Nanobody variants against a MarR family regulator

The target is a MarR family transcriptional regulator from Alphaproteobacteria: MDQLKSIFELRDMLHMMERDIGLDRLSRAERDVLLAAHALTSVPGAPVQSEQIRSHRLVREIAQATFHRTLKSLLTLGLLERAGGSKAKHYVVCFDPAAK

The starting nanobody, numbered sequentially rather than by an antibody scheme: QGQLVESGGGLVQPGGSLRLSCADAGDGGFTGLSAWYRQAPGKERELVARIDAFGITRYADFVKGRFTISRDNAKSTLYLQMNSLKPEDTAMYYCARVGYTDDEPIMTYWGQGTRVTVSA

Modelled complex:
Amino acid sequence: MDQLKSIFELRDMLHMMERDIGLDRLSRAERDVLLAAHALTSVPGAPVQSEQIRSHRLVREIAQATFHRTLKSLLTLGLLERAGGSKAKHYVVCFDPAAK
Amino acid sequence: QGQLVESGGGLVQPGGSLRLSCADAGDGGFTGLSAWYRQAPGKERELVARIDAFGITRYADFVKGRFTISRDNAKSTLYLQMNSLKPEDTAMYYCARVGYTDDEPIMTYWGQGTRVTVSA
């Protein structure tokens, strides 16, 4: 089996999937932070701690300043929301491509 | 920073319809998180509807399918179509959008409001 061909095909499929739900409109950092937050969400609407997102393997190599700017961007886009009643340490994912 | 200007309010009978518009007179537009809020006499300002950068909408429970938020990015205008209006919908209606800079906290920009009165 040609492993490089298989890797290329998987990358191409990933790009198509991302485009279908609009993730291609996000920067790489925005995409990775949003996906990490989604993966850490136990049930829809459950808050996720900032530190859990920061430590996720998709996010941990992003510079700290870039991570904070990325959180702000996702909040202004409406894709994350601050959880009520606490300081800005918890977030709820608001991105639901199935709701279209 | 732009200034948001609402229009389309007025007096309407129960069961009637109104379409609110909000124009960004500045240079911001409605490409991010945008919303309509309302404030009735004696009540706190409350969310009516929001629309995110991907066009996904969320409504307060009291809307019950009667209102629709939308935007036209080419005209930099946010809309609220209000159908089946009830006296309880009487309020000042405000448009809002969210923005930020690297050195400042996230800011909400508000319009001056447009009055909706629903009465027999």
């Amino acid at each position: 089996m040609d492993q490089l061909k298989s890797i290329f095909e998987l990358r191409d499929m990933l790009h198509m999937m991302e485009r279908d739900i609009g993730l291609d409109r996000l920067s790489r950092a925005e995409r990775d932070v949003l996906l990490a937050a989604h993966a850490l969400t136990s049930v829809p609407g459950a808050p996720v701690q900032s530190e859990q997102i920061r430590s996720h393997r998709l996010v941990r190599e992003i510079a700290q300043a870039t991570f904070h700017r990325t959180l702000k961007s996702l909040l202004t886009l409406g894709l994350l929301e601050r959880a009520g009643g606490s300081k800005a340490k918890h977030y709820v994912v608001c991105f639901d491509p199935a709701a279209k | 920073q732009g200034q948001l200007v609402e229009s389309g309010g007025g007096l309407v009978q129960p069961g009637g319809s109104l379409r609110l518009s909000c124009a960004d007179a500045g240079d911001g537009g409605f490409t991010g998180l945008s919303a309509w809020y309302r404030q009735a006499p004696g009540k706190e300002r409350e969310l009516v509807a929001r629309i995110d950068a991907f066009g996904i909408t969320r409504y307060a429970d009291f809307v019950k399918g009667r209102f629709t938020i939308s935007r036209d990015n080419a005209k930099s205008t946010l809309y609220l179509q209000m159908n089946s209006l009830k006296p309880e919908d009487t309020a000042m209606y405000y448009c809002a959008r969210v923005g930020y800079t690297d050195d400042e906290p996230i800011m909400t920009y508000w319009g001056q409001g447009t009055r909706v009165t629903v009465s027999a």

All structures and binding effects described here are computed rather than measured.

1. Binder V98, in CDR3, rests against target T76. How does V98Q compare with the starting design? Prediction: It is computed to be highly unfavorable, and the start remains the running best. The variant has no reliably modelled pose. Since this is the only substitution, the space beside target T76 probably suits a compact, nonpolar valine better than a longer, polar glutamine.

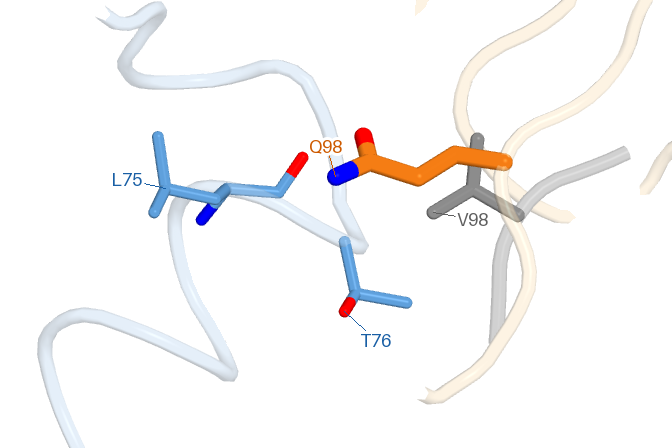
V98Q beside target L75 and T76, with the old side chain gray, the new one orange and the target's residues blue. The close-ups each come from a single predicted structure, whose polar contacts are dashed; a bond that most other predictions lack is treated as absent in the text.

2. Binder A53 touches target L77 and shares a backbone hydrogen bond with it. The backbone of binder E104 bonds to target K72, binder I106 lies against target K72, L75 and T76, and binder M107 has no stable contact. What does A53G/E104D/I106V/M107E do? Prediction: It is computed to be about neutral and is not kept. Both hydrogen bonds survive, plausibly because they use the binder's backbone. The smaller residues at 53 and 106 give up some packing, and other losses include the salt bridge from binder R58 to target E81, which suggests that this bridge is dispensable.

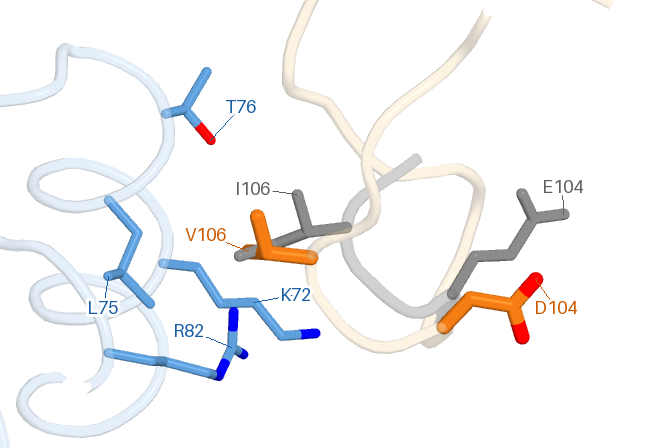
I106V and E104D with target K72, L75, T76 and R82.

3. Binder F54, in CDR2, nestles among target G22, R25, L26, L79 and F95, while binder V98, E104 and I106 meet the target helix bearing K72 and T76. How does F54L/V98D/E104G/I106V fare? Prediction: It underperforms badly in silico, and no dependable complex emerges. Losing the aromatic ring and placing a charge beside target T76 are both plausible causes, but their effects cannot be separated here.

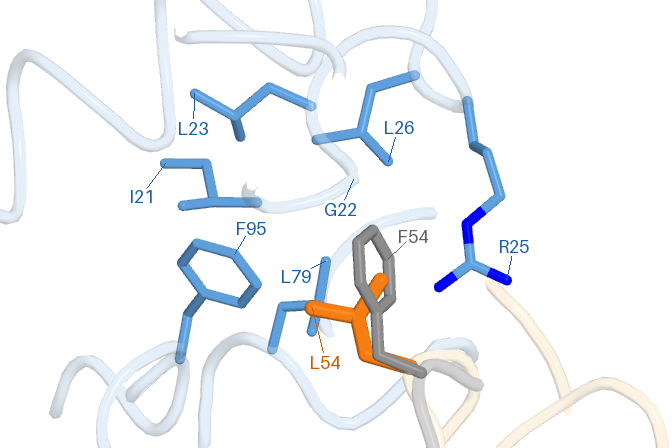
F54L laid onto the earlier design's pose, among target G22, R25, L26, L79 and F95.

4. Binder A53 sits on target L77, next to the F54 pocket. Binder T101 only grazes target K72, and binder I106 covers the same helix. What follows from A53W/F54Q/T101H/I106L? Prediction: The result is a large predicted loss, with no trustworthy pose to inspect. Tryptophan may be too bulky at 53, and glutamine may be too polar for a pocket lined by target L26, L79 and F95.

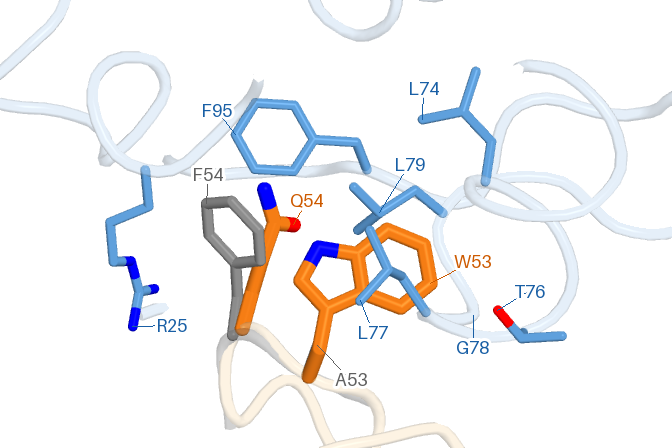
F54Q and A53W laid onto the earlier design's pose, near target R25, L77, L79 and F95.

5. Binder Y100 lies along target K72, S73 and T76. Does Y100F, which removes its hydroxyl, matter? Prediction: Binding is expected to be essentially unchanged, so the start stays the running best. Phenylalanine touches the same target residues, suggesting that the hydroxyl adds little.

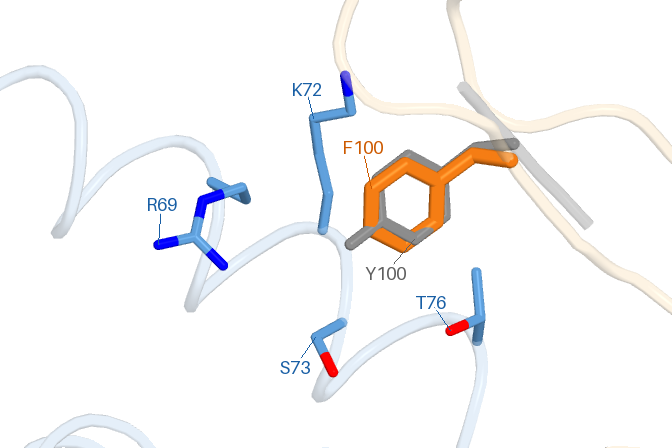
Y100F with target R69, K72, S73 and T76.

6. Binder G32, in CDR1, brushes target T76, and binder F54 fills the pocket by target L79 and F95. What is the effect of G32A/F54H? Prediction: The pair is expected to hurt greatly. The nanobody cannot be placed with confidence. Histidine keeps a ring but is smaller and more polar than phenylalanine, so it may suit the pocket poorly. Alanine could also crowd or strain CDR1.

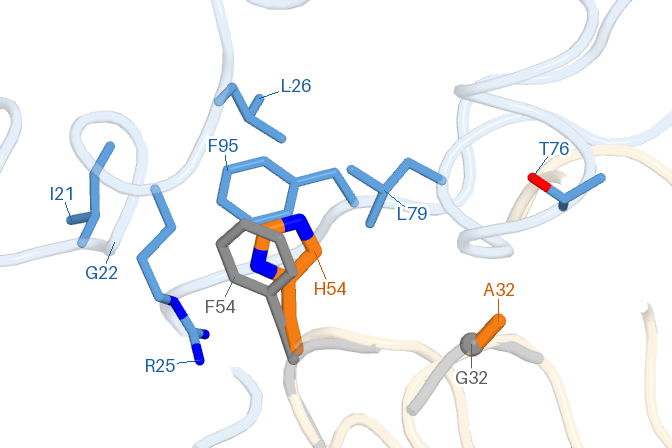
F54H and G32A laid onto the earlier design's pose, with target R25, L26, T76, L79 and F95.

7. Binder Y100, T101, E104 and I106 all reach target K72, though T101 barely does, and Y100 and I106 also meet target T76. How does Y100L/T101D/E104G/I106V compare? Prediction: It outperforms the start in silico and becomes the running best. Binder L100 touches only target K72, G104 keeps the backbone hydrogen bond, and V106 keeps the contacts of isoleucine. Binder D101 has no lasting contact, and binder D102 loses its bond to target K72. These contacts do not explain the gain. Still, E104G and I106V are tolerated here, which points toward F54L or V98D as the trouble in variant 3.

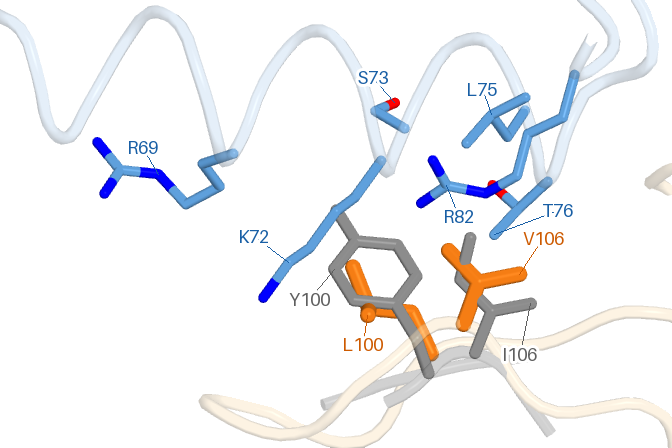
I106V and Y100L with target K72, S73, L75 and T76.

8. In CDR2, binder G55 has no stable contact, while binder I56 leans on A99 and K100 at the target's C-terminus. What does G55D/I56S bring? Prediction: It brings a predicted gain, and both substitutions join the running best. Neither new residue holds a contact with the target, so the cause is unclear. Small polar side chains may simply suit an exposed turn next to binder F54.

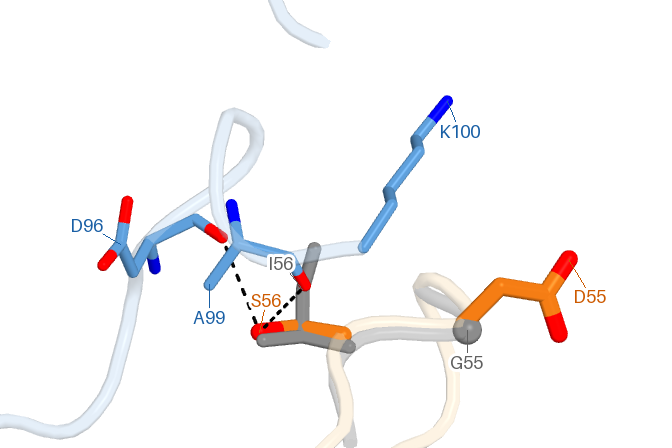
I56S and G55D near target D96, A99 and K100.

9. Binder L33 shares a backbone hydrogen bond with target T76 and, like binder D52, touches target G78. Binder S56 has no steady partner, and binder L100 now meets target K72 and T76. How does L33Q/D52F/S56Y/L100Q fare? Prediction: It is expected to be a much weaker binder. Q33 adds a hydrogen bond to the backbone of target L75, and Y56 reaches target F95 and K100, but F52 makes only glancing contact and Q100 leaves target T76. Binder R50 and A53 lose their hydrogen bonds to target G78 and R25 respectively, and binder R58 loses its salt bridge. The added contacts apparently cannot offset a disturbed CDR2.

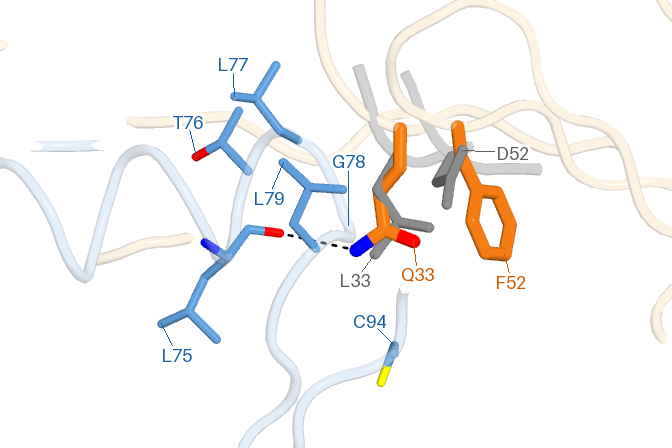
L33Q and D52F with target L75, T76, L77 and G78.

10. Binder D52 rests on target G78 and binder F54 occupies its pocket, while binder D55 and M107 make no stable contact. What happens with D52T/F54L/D55G/M107Y? Prediction: The set is computed to be strongly unfavorable and yields no convincing pose. The substitutions at 52 and 54 are the likeliest causes because they alter contacting residues, although D55G also undoes part of variant 8.

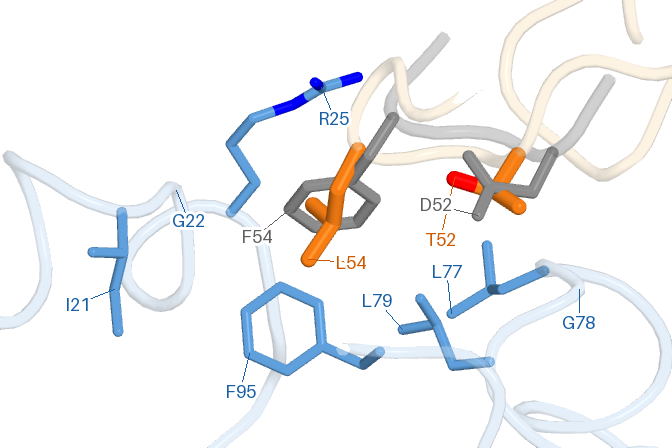
F54L and D52T among target G22, R25, G78, L79 and F95.

11. Binder S56 has no regular contact with the target, and binder V98 still sits against target T76. How does S56L/V98N compare? Prediction: It underperforms the running best by a wide margin in silico, leaving the binding mode unresolved. Asparagine is close to valine in size, so, taken with V98Q and V98D, the result suggests that polarity at 98 is the problem. S56L may also contribute.

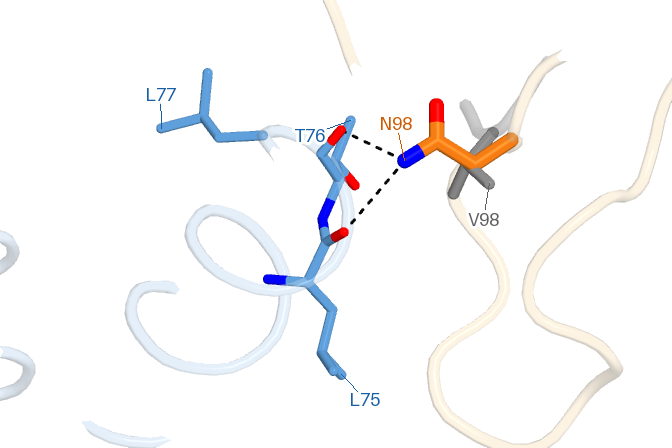
V98N beside target L75, T76 and L77.

12. Of binder F54, D55, S56 and P105, only F54 steadily touches the target, in the pocket by L79 and F95. What does F54I/D55K/S56R/P105A do? Prediction: It is expected to hurt severely, and no reliable complex is modelled. Branched isoleucine may not fill the space of a flat ring, and the new positive charges may be unwelcome near target R25 and K100.

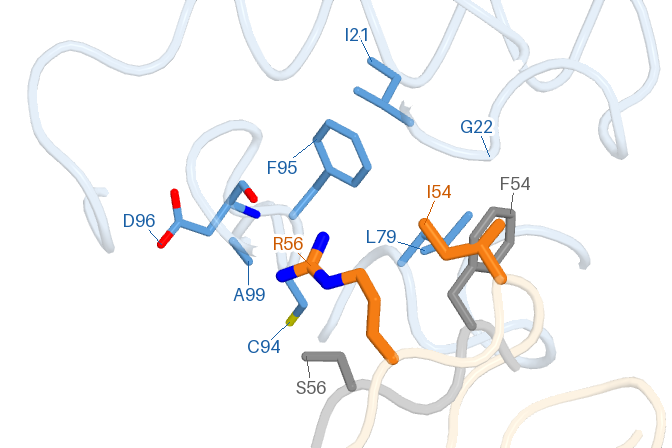
F54I and S56R with target I21, G22, L79, F95 and D96.

13. Binder L33 contacts target T76 and G78. Binder R50 hydrogen-bonds to the backbone of target G78 and forms a salt bridge with target E81. What is the effect of L33N/R50Y? Prediction: There is a large predicted loss, and the pose is too uncertain to interpret. Tyrosine cannot supply the charge of arginine, and asparagine offers less nonpolar surface than leucine, so either could be responsible.

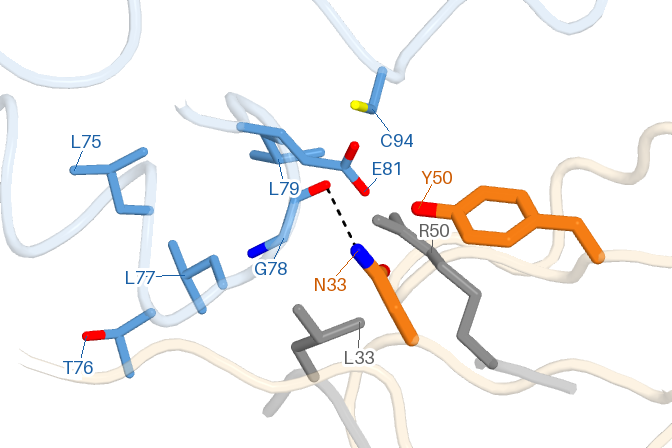
L33N and R50Y with target T76, G78 and E81.

14. Binder P105, in CDR3, makes no lasting contact with the target. What does P105D change? Prediction: It is computed to be favorable and is carried into the running best. D105 forms a salt bridge with target K72. Meanwhile binder L100 and G104 let go of that lysine, and binder V106 leaves target T76. The charge pair probably outweighs these losses, though removing proline may also let the loop settle differently.

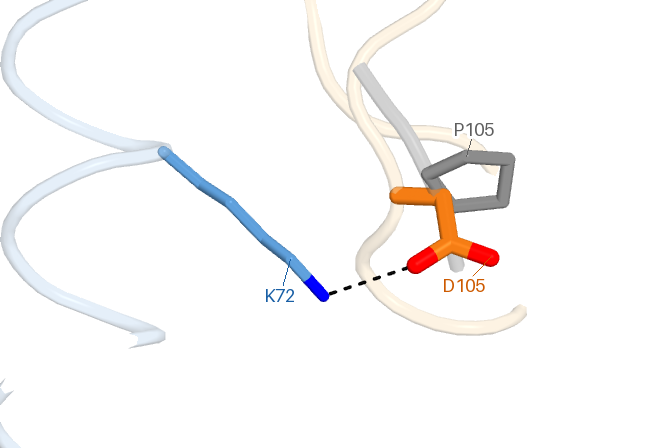
P105D with target K72.

15. Binder A53 bonds through its backbone to target R25 and L77, beside F54 in its pocket. Binder L100 touches target T76, and binder D105 pairs with target K72. How does A53F/F54L/L100Y/D105P fare? Prediction: It is expected to be a weaker binder and is not kept. The salt bridge disappears, although binder Y100 and G104 regain contact with target K72. L54 no longer reaches target L26, while F53 spreads onto target R25 and L26. Reversing P105D likely explains some of the loss. The ring at 53 may partly stand in for the one removed at 54, which could be why this loss is milder than in the other F54L variants.

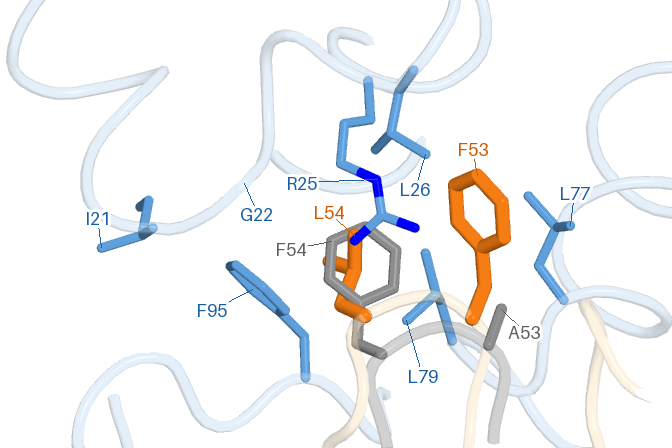
F54L and A53F among target R25, L26, L77, L79 and F95.

16. Binder D52 lies against target G78. What does D52I do on its own? Prediction: It underperforms sharply in silico. Isoleucine keeps the contact with target G78 and adds target C94, but binder R50 loses both its hydrogen bond to target G78 and its salt bridge with target E81. Binder A53 also loses its bond to target R25. Aspartate may hold R50 and the surrounding loop in position, a role consistent with the predicted losses in the variants carrying D52F and D52T.

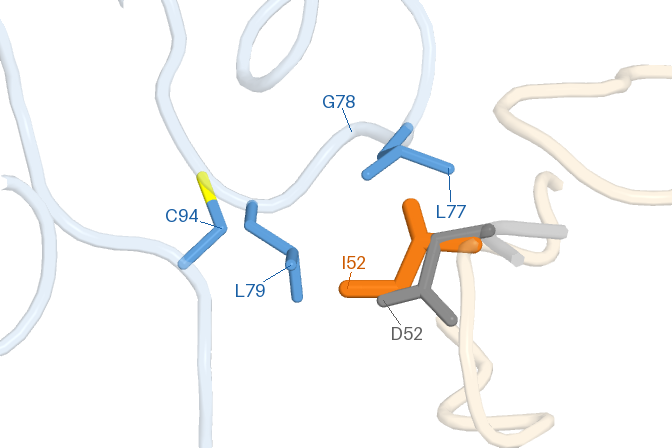
D52I with target L77, G78, L79 and C94.

The best design overall is variant 14, which carries G55D/I56S/Y100L/T101D/E104G/P105D/I106V. It is expected to be a much stronger binder than the start, and its interface is modelled with moderate confidence.

Its sequence is: QGQLVESGGGLVQPGGSLRLSCADAGDGGFTGLSAWYRQAPGKERELVARIDAFDSTRYADFVKGRFTISRDNAKSTLYLQMNSLKPEDTAMYYCARVGLDDDGDVMTYWGQGTRVTVSA

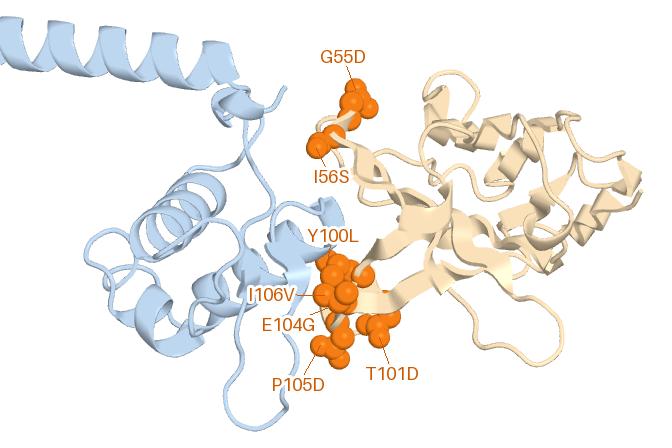
The whole final complex, with the target pale blue, the binder pale orange and the side chains that differ from the start as orange spheres.

Against this target, the predictions favor a binder that grips the stretch from target T76 to E81. Binder L33 and A53 supply backbone hydrogen bonds to target T76 and L77, and an arginine at binder 50 reaches target G78 and E81, apparently supported by an aspartate at 52. They also favor phenylalanine at binder 54 for the pocket around target L26, L79 and F95, although that position is never changed alone. On the target helix, they favor a compact nonpolar residue at binder 98 against T76, an aspartate at binder 105 to pair with K72, and an aliphatic residue at binder 106 against K72 and L75. Binder positions 100, 101 and 104 appear more forgiving, and small polar residues at 55 and 56 are favored as a pair. The predictions argue against polar residues at 98, against replacing F54, and against trading D52 for extra hydrophobic contact at the cost of the polar bonds around it.